# Swaps at a nanobody interface on an archaeal transporter ATPase

The target is the branched-chain amino acid ABC transporter ATP-binding protein from Archaea: MTDRDQADATSDHPPEAEGADGVVVENVDVAYGDLQVLWDVSLEIAAEDRIVALVGPNGAGKTTLLKTISGLLRPTDGRIELFGTDSADLSPAEIVRRGFVHVPEARNLFTEMSVQENLQMGAYTTREQYQETLADVYNVFPVLEERADQAAGTLSGGEQQMLAIGRGLMARPRILALDELSVGLAPQLTERVFRKVDDISDEVTVLLTEQHVTEALELADRAFLLENGRVVAEGSGDYLLESEHIREAYLRG

The binder is a nanobody, and its starting sequence is: QVKLEESGGGSVQTGGSLRLTCAASGRTDNIYFVGWFRQAPGKEREFVSGILWLDGMKGYADSVKGRFTISRDNAKNTVDLQMNSLKPEDTAIYYCAAIDPNSGGPVGFEMDYWGQGTQVTVSS

Predicted starting complex, target first:
């Protein structure tokens, strides 16, 4: 018998719909067939958070959790609430419409289409505000406006990453989940992208997943450490940087 | 489920024209994007053209701009690709593909459904 049976049976709290402004993950298990990947995962992301980091090694379950919140996977047990609504009742498109947008590691840009056409693909839930949203995205990433008419595949890797983030912003998210942004980028470009993430976090809550634990924790207000499909530590980014577990496992001084 | 069926392929001489049709059936209410892709012998599949279903925004690969025109007919649930000024380099199997936001596409921007393909051959 798992811990989740006891937690579910003893819960007595007000309805989740009132005042809920973020993502609540409660005792979630996720499996691919017989292979369980997430084990009794609980965490919360509040809409007023600026940057929340989900850190841990490759294979820890970070992308699986993001896909589960996004509606691409269903929990085998537990529940996820998005902005006061149980995610079991929502399609992936409805989850984006409510404000949770996942920018995947793979980017999946339409490299033969223009920069602006790729951005327009992201606005599928916000079409009435398209021009205003596009202007806001160009203010965040002026290089995308400068190159708006050129094919996305001609952009540098760092510019393609900015385009993927910009496409996510076109959905006008409340929470923007950025899945391992630094993969495939030189350190100098990674730093530039992280500075843009910090700027974006003034207006949009960012959920950042990374295996580069130190850099992510330095940026984050709050963080969760995921190992082997379990949340094993949580706290402020600064607090976790000082924790013995993080220092022994992930840091060198 | 959504089914996509291509038609209109065939053989033409250089400079000729063909019109391909992608017919969508099944649960088509949520189709967001329809694209045409092609695969020439010995090459990888490549994007040719696409259209956003509701607002009609169209995209074209550089190699076909000015020669190909994509259009939709919502009453028939079809997307057509008018191919003019065809060249031997356009010889390929042409595939129709679609994104359905309720099947995962809007999160990953991957095609959710593919047709079987239709052969286009352009001879000298």
């Amino acid at each position: 018998m798992t811990d989740r049976d006891q937690a579910d049976a003893t819960s007595d709290h007000p309805p989740e719909a009132e005042g809920a402004d973020g993502v609540v993950v409660e005792n979630v298990d996720v499996a691919y067939g017989d292979l369980q990947v997430l084990w009794d995962v609980s965490l919360e992301i509040a809409a007023e958070d600026r940057i929340v980091a989900l850190v841990g090694p490759n294979g820890a379950g970070k992308t699986t959790l993001l896909k589960t919140i996004s509606g691409l996977l269903r929990p085998t047990d537990g529940r996820i609430e998005l902005f006061g609504t149980d995610s079991a009742d929502l399609s992936p498109a409805e989850i984006v419409r409510r404000g949770f947008v996942h920018v995947p590691e793979a980017r999946n840009l339409f490299t033969e289409m223009s920069v602006q056409e790729n951005l327009q693909m992201g606005a599928y839930t916000t079409r009435e505000q398209y021009q205003e949203t596009l202007a806001d995205v160009y203010n965040v990433f002026p290089v995308l406006e400068e190159r708006a008419d050129q094919a996305a595949g001609t952009l540098s890797g760092g510019e393609q990453q900015m385009l993927a983030i910009g496409r996510g912003l076109m959905a006008r998210p409340r929470i923007l989940a950025l899945d391992e942004l630094s993969v495939g980028l030189a350190p100098q470009l990674t730093e530039r992208v992280f500075r843009k993430v910090d700027d974006i976090s003034d207006e949009v809550t960012v959920l950042l997943t990374e295996q580069h634990v130190t850099e992510a924790l330095e940026l984050a207000d709050r963080a969760f450490l995921l190992e082997n499909g379990r949340v094993v530590a949580e706290g402020s980014g600064d607090y976790l940087l000082e924790s013995e577990h993080i220092r022994e496992a992930y840091l060198r001084g | 489920q959504v089914k996509l069926e291509e038609s209109g392929g065939g053989s033409v001489q250089t400079g000729g024209s063909l019109r391909l049709t992608c017919a969508a059936s099944g649960r088509t209410d949520n189709i967001y994007f329809v694209g045409w892709f092609r695969q020439a012998p010995g090459k990888e599949r490549e994007f040719v053209s696409g259209i956003l279903w509701l607002d009609g925004m169209k995209g074209y690969a550089d190699s076909v701009k000015g020669r190909f025109t994509i259009s939709r007919d919502n009453a028939k649930n079809t997307v057509d690709l008018q191919m003019n000024s065809l060249k031997p380099e356009d010889t390929a199997i042409y595939y129709c593909a679609a994104i359905d936001p309720n099947s995962g596409g809007p999160v990953g921007f991957e095609m959710d459904y593919w047709g079987q393909g239709t052969q286009v051959t352009v001879s000298s």

Nothing here was tested at the bench: the structures, and every effect on binding, are a model's predictions. Binder residues are numbered sequentially along the chain shown, not by an antibody scheme.

## The site

Proteins of this family use ATP to power the import of amino acids. The modelled site combined a nonpolar surface, including the target's A93, V96, F110, M113 and M121, with charged residues such as R97, E117, R127 and R167.

In the starting design, the binder's CDR1 placed Y32 and F33 over M121. CDR2 ran along the stretch from E117 to R127, with D55 in a salt bridge to R127. CDR3 reached toward S91, A93 and H102, while its F109 lay against F110, M121 and R167. This design was the first baseline.

## L54Y and N102D

Once L54Y (CDR2) and N102D (CDR3) were introduced, the interaction between this binder and the target was predicted to strengthen clearly over the baseline. Yet the contacts at both positions stayed as they were. Y54 still lay against the target's R127, as L54 had, and D102 kept the hydrogen bond and packing that N102 had made with S91. Nearby, P106 gained A93, while F109 gained G122 and lost F110. These contacts don't explain the gain, and the two swaps can't be separated. Both were carried into the new baseline.

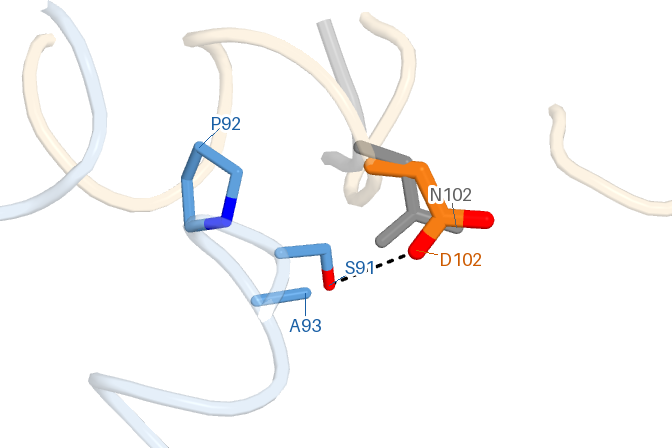
N102D in close-up, with the old side chain in gray, the new one in orange and the target's S91, P92 and A93 in blue. Here and below, any dashes link polar atoms that lie close in one sampled model; the text counts only contacts that most of the models share.

## P101L and V107F

With P101L and V107F introduced, both in CDR3, the predicted affinity of the binder for the target rose clearly above the baseline. P101 had paired backbone to backbone with the target's A93 and packed against Y124; L101 packed against both. V107 had touched S70, L72 and H102, whereas F107 settled among V96, V101, G122, G168 and A171. A larger, aromatic side chain probably filled this mostly nonpolar pocket better, although the pair was only tried together. Both swaps joined the baseline.

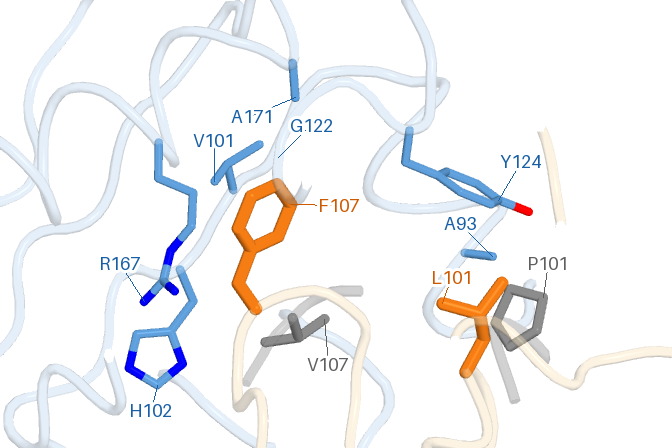
V107F and P101L in close-up, with the target's A93, V101, H102, G122, Y124, R167 and A171.

## Y54I and D55H

Y54I and D55H, neighbors in CDR2, seemed to diminish affinity sharply in the predictions. In the baseline, Y54 packed against the target's R127 and its backbone hydrogen-bonded to the same residue. I54 kept neither contact and only grazed R97. D55 gave up its hydrogen bond to Q120, and H55 instead bonded to the backbone of Y124 and packed there. M57 also lost M121. Isoleucine, with no aromatic ring, may be a poorer partner for an arginine, but the swaps came as a pair. The baseline kept Y54 and D55.

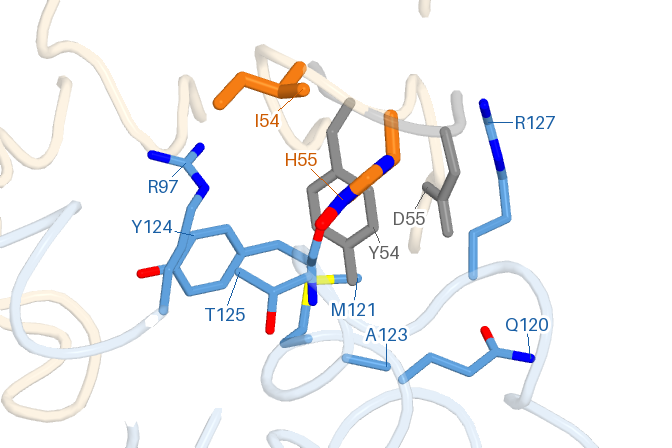
D55H and Y54I in close-up, with the target's R97, Q120, M121, A123, Y124, T125 and R127.

## Y54L and M57F

With Y54L and M57F in place, again both in CDR2, the binder appeared to underperform the baseline by a wide margin, as modelled. L54 held no lasting contact with the target, so both the packing on R127 and the backbone hydrogen bond to it were gone. M57 had spanned M113, E117, Q120 and M121; F57 kept only Q120. The stiffer ring may follow this surface less well than flexible methionine, though either swap could have done the damage. The baseline was unchanged.

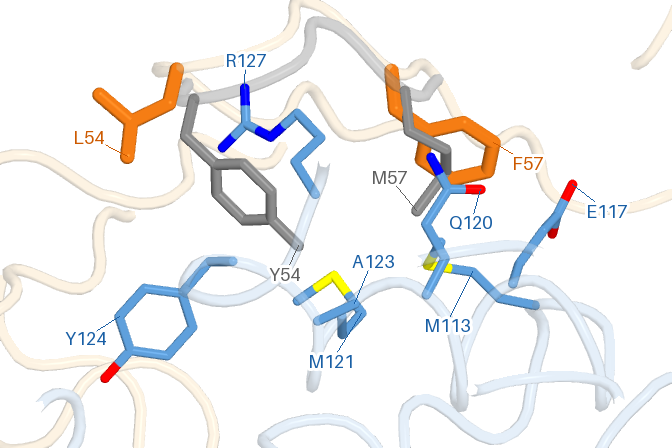
M57F and Y54L in close-up, with the target's M113, E117, Q120, M121, A123, Y124 and R127.

## F33I, M57F and P106G

Once F33I (CDR1), M57F (CDR2) and P106G (CDR3) were introduced, the interaction between this binder and the target was predicted to weaken clearly. F33 had packed on the target's F110 and M121, but I33 only brushed F110. F57 held Q120 and M121 while losing M113 and E117, and G106 dropped the proline's packing on P92 and V96. Y32 also came away from M121. D55 gained a salt bridge with R127, which evidently didn't compensate. The likeliest common thread is lost nonpolar coverage, with no way to divide the blame among three swaps. None was kept.

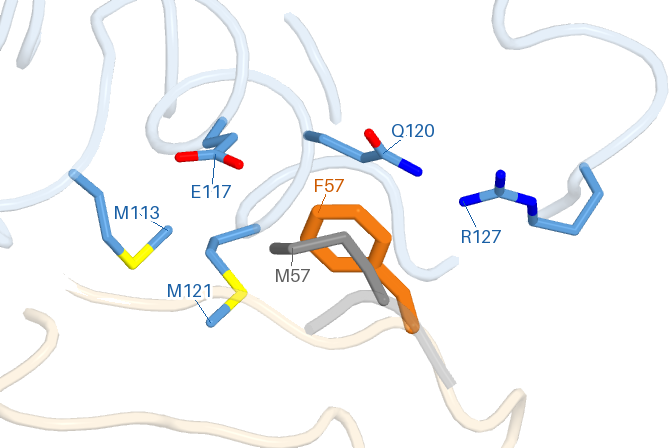
M57F in close-up, with the target's M113, E117, Q120, M121 and R127.

## I99V and F107W

With I99V and F107W introduced, both in CDR3, the predicted affinity of the binder for the target fell clearly below the baseline. I99 had made only a glancing contact with F110, and V99 made none that lasted. W107 kept every target contact of F107 and added Y124 and R167. Around it, however, P106 lost P92 and V96, and G108 lost its backbone hydrogen bond to N108. Tryptophan's extra bulk may have disturbed its neighbors in the loop. The baseline retained I99 and F107.

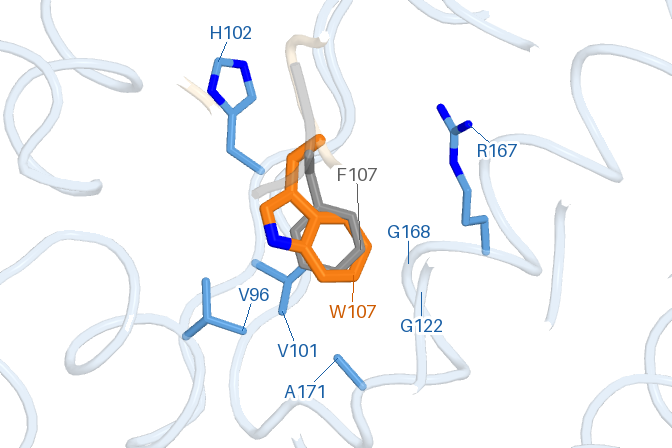
F107W in close-up, with the target's V96, V101, H102, G122, R167, G168 and A171.

## L52N

L52N, in CDR2, seemed to enhance affinity clearly in the predictions. L52 had packed on the target's Q120 and M121, while N52 touched M121 only lightly. On contacts alone this looks like a loss, so they don't explain the result. As the only swap in this mutant, L52N does account for the predicted gain, and N52 entered the baseline.

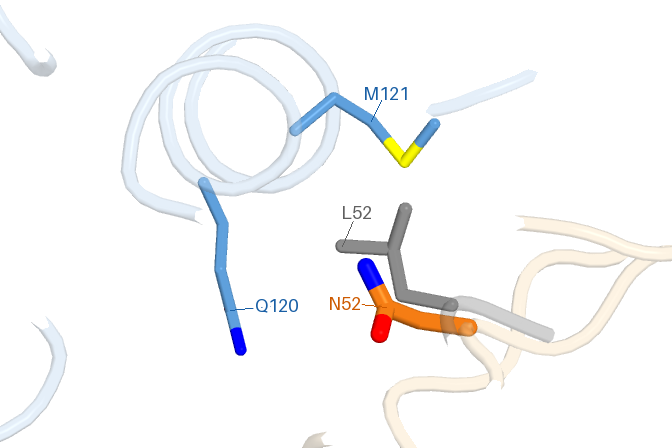
L52N in close-up, with the target's Q120 and M121.

## G104F and G105M

With G104F and G105M in place, both in CDR3, the binder appeared to match the baseline, as modelled. The two glycines had barely met the target's L72. F104 now packed on F110 and M121, and M105 on V96, G122 and Y124. F33 also gained M113, P106 gained L72, and the backbone of F107 bonded to N108. Against that, P106 lost V96 and Y124, and F107 lost V96. The new packing may simply have been offset by these losses. The glycines stayed.

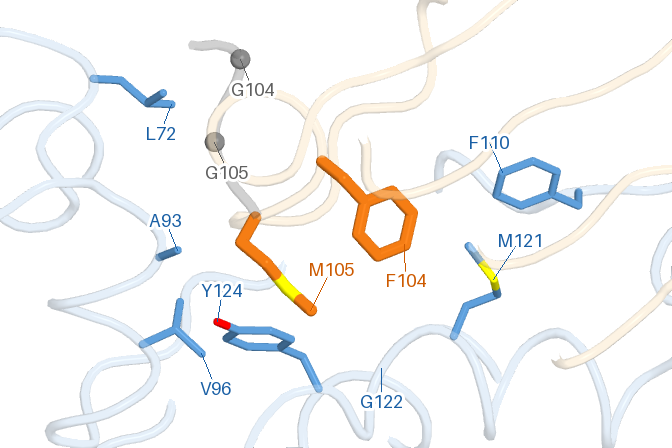
G105M and G104F in close-up, with the target's L72, A93, V96, F110, M121, G122 and Y124.

## D55L

Once D55L was introduced in CDR2, the interaction between this binder and the target was predicted to weaken sharply. D55 had hydrogen-bonded to the target's Q120; L55 packed on Q120, A123 and R127 instead. The backbone of Y54 also bonded to R127. In CDR3, P106 exchanged P92 and V96 for M121, and F109 let go of M121. Leucine can't replace the lost side-chain hydrogen bond, which may be part of the cost. D55 remained in the baseline.

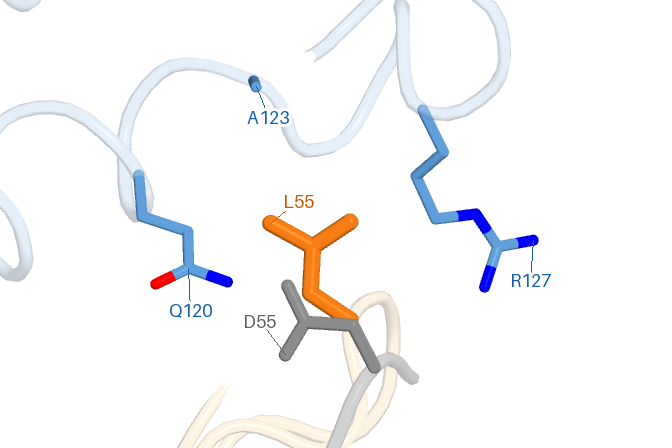
D55L in close-up, with the target's Q120, A123 and R127.

## L101F and F107W

With L101F and F107W introduced, both in CDR3, the predicted affinity of the binder for the target fell far below the baseline. L101 had packed on Y124, and F107 had filled its pocket from V96 to A171. For the mutant, the model gave no placement it could be sure of, so the new contacts can't be read. Two larger side chains may have been too much for this part of the interface. Neither was carried forward.

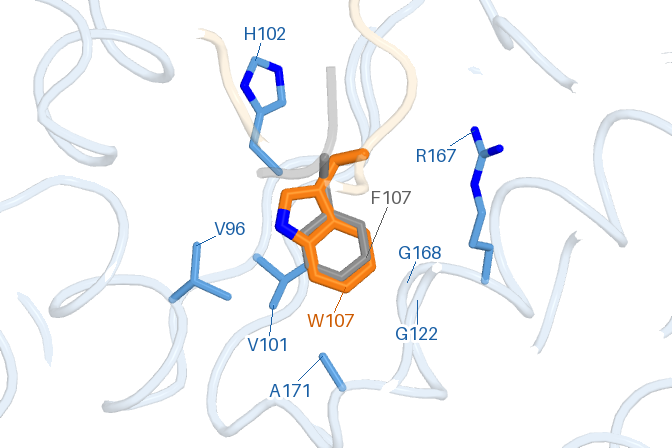
F107W in close-up, with the target's V96, V101, H102, G122, R167, G168 and A171.

## P106G

P106G, in CDR3, seemed to leave affinity about the same in the predictions. P106 had packed on the target's P92, V96 and Y124, and G106 held none of them reliably. Those contacts may therefore contribute little, at least in this baseline. Proline was kept.

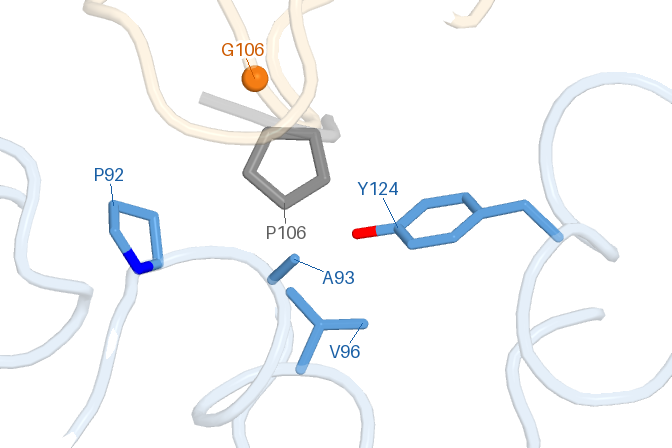
P106G in close-up, with the target's P92, A93, V96 and Y124.

## M57T and K58N

With M57T and K58N in place, side by side in CDR2, the binder appeared to underperform the baseline by a wide margin, as modelled. M57 had packed on the target's E117, Q120 and M121. T57 gained a hydrogen bond to Q120 and still packed on Q120 and M121, but lost E117. K58 had only grazed E117, and N58 grazed M113 and E117. Farther off, M111 lost F110. The shorter threonine may cover too little surface, though the swaps weren't separated. M57 and K58 stayed.

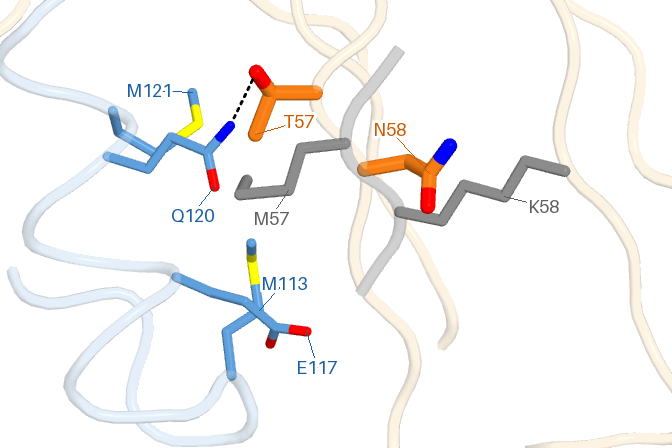
M57T and K58N in close-up, with the target's M113, E117, Q120 and M121.

## F33Y and G104T

Once F33Y (CDR1) and G104T (CDR3) were introduced, the interaction between this binder and the target was predicted to weaken sharply. The direct contacts barely registered it: Y33 still packed on the target's F110 and M121, and T104, like G104, only skimmed L72. M111 did lose F110. Tyrosine's added hydroxyl may sit poorly against such nonpolar neighbors, but the contacts can't confirm that or rule out G104T. The baseline stood.

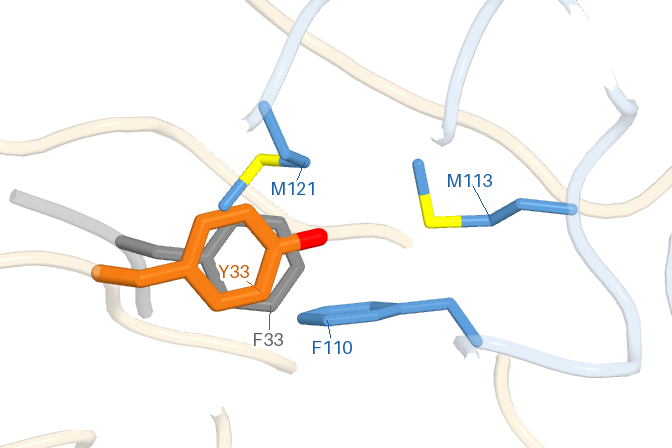
F33Y in close-up, with the target's F110, M113 and M121.

## F107R

With F107R introduced in CDR3, the predicted affinity of the binder for the target fell far below the baseline. F107 had packed across V96, V101, G122, Y124, R167, G168 and A171. The model could not place the R107 mutant with confidence, so its contacts are unknown. A positive charge probably suits this largely nonpolar pocket badly. F107 was retained.

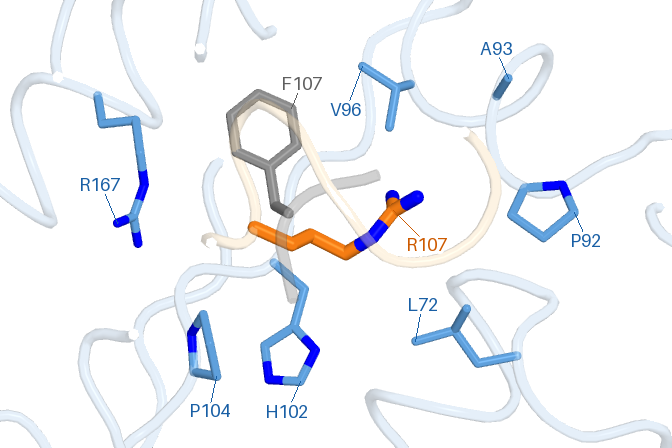
F107R in close-up, with the target's L72, P92, A93, V96, H102, P104 and R167.

## Y32F, D55L and K58T

Y32F (CDR1), D55L and K58T (both CDR2) seemed to enhance affinity greatly in the predictions. Y32 had hydrogen-bonded to the backbone of the target's M121 and packed on M121 and Y124; F32 packed on G122 and Y124. D55's bond to Q120 gave way to L55 packing on R127 and Y130, with its backbone bonded to R127. T58 lightly touched E117, Q120 and M121. N30 gained packing on A93 and a hydrogen bond to R97, and F47 traded E112 for F110, while M57 lost E117 and M121.

D55L alone had been predicted to do great harm, so its effect here seems to depend on its companions. Which one matters is unresolved. All three swaps entered the baseline.

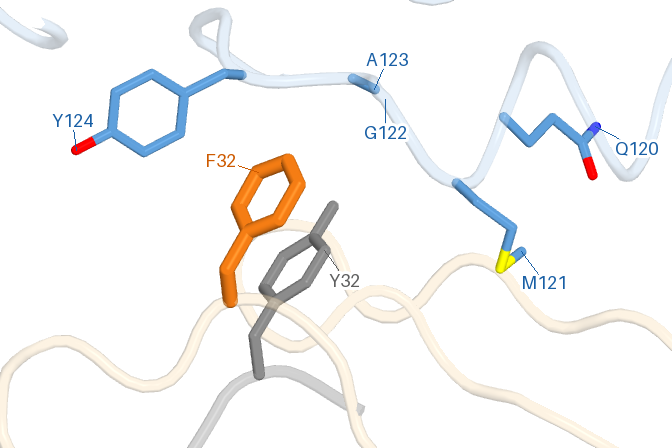
Y32F in close-up, with the target's Q120, M121, G122, A123 and Y124.

## F109L

With F109L in place in CDR3, the binder appeared to underperform the baseline by a wide margin, as modelled. The binder's F109 had packed on the target's F110, M121 and R167. Its replacement kept F110 and R167 and added the target's N108 and L109, but lost M121. Y54 gained T125, and F107 lost G122. Leucine lacks the aromatic ring, which may matter beside F110 and R167. F109 was kept.

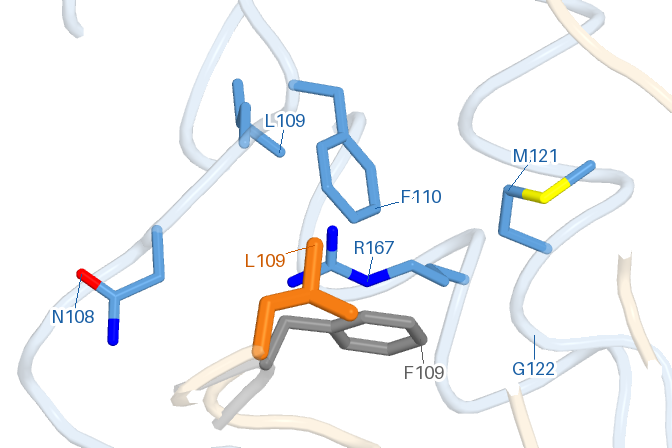
F109L in close-up, with the target's N108, L109, F110, M121, G122 and R167.

## N52V, Y54L and L55V

Once N52V, Y54L and L55V were introduced, all in CDR2, the interaction between this binder and the target was predicted to weaken sharply. In this baseline, N52 hydrogen-bonded to the backbone of the target's Q120, M121 and A123; V52 only packed on M121. L54 merely grazed Y124 and R127, and V55 kept R127 but lost Y130 and the backbone bond.

The whole binder also shifted. N30 lost A93 and R97, and F32 lost G122, while F47 regained E112 and M57 regained E117 and M121. Valine's side chain can't form N52's hydrogen bonds, a plausible part of the loss, but three swaps and a moved pose blur the cause. The baseline was left as it was.

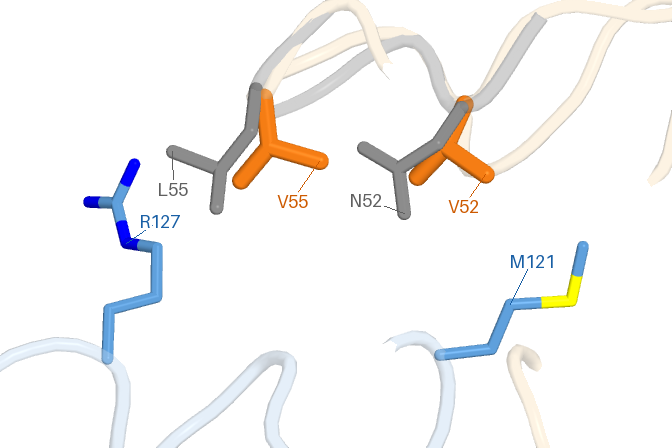
L55V and N52V in close-up, with the old binder laid onto the new pose and the target's M121 and R127.

## The final design

The overall best was the mutant that brought in Y32F, D55L and K58T, on top of L54Y, N102D, P101L, V107F and L52N. It was predicted to bind far better than the starting design, with a confidently modelled interface: QVKLEESGGGSVQTGGSLRLTCAASGRTDNIFFVGWFRQAPGKEREFVSGINWYLGMTGYADSVKGRFTISRDNAKNTVDLQMNSLKPEDTAIYYCAAIDLDSGGPFGFEMDYWGQGTQVTVSS

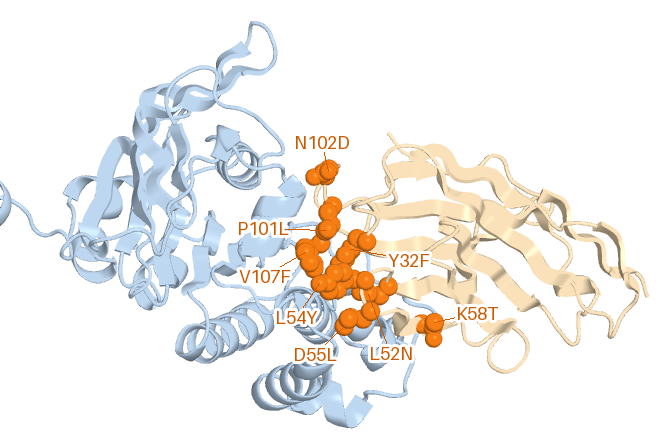
The whole final complex, with the target in pale blue, the binder in pale orange and the side chains that differ from the start as orange spheres.

## What this target wants from a binder

The predictions favor an aromatic anchor in CDR3. Position 107 needs phenylalanine for the pocket around V101, G122, G168 and A171. Arginine there was predicted to be very harmful, and tryptophan lost ground both times, though always with a partner swap. Position 109 also favors phenylalanine over leucine. F33 looks best left alone, although its alternatives were never tested singly.

In CDR2, asparagine is favored at 52, where it can reach the target's backbone. Tyrosine at 54 and methionine at 57 outdid every replacement tried, but always in combined mutants. Leucine at 55 is favored only in the company of F32 and T58; alone, it was predicted to be costly.

L101 and D102 belong to the best design, without proof of their separate worth. P106 tolerates glycine, and the glycines at 104 and 105 tolerated larger residues together, with no predicted benefit. The main things to avoid are charge or excess bulk at 107, loss of the ring at 109, and judging a swap by its contact list alone.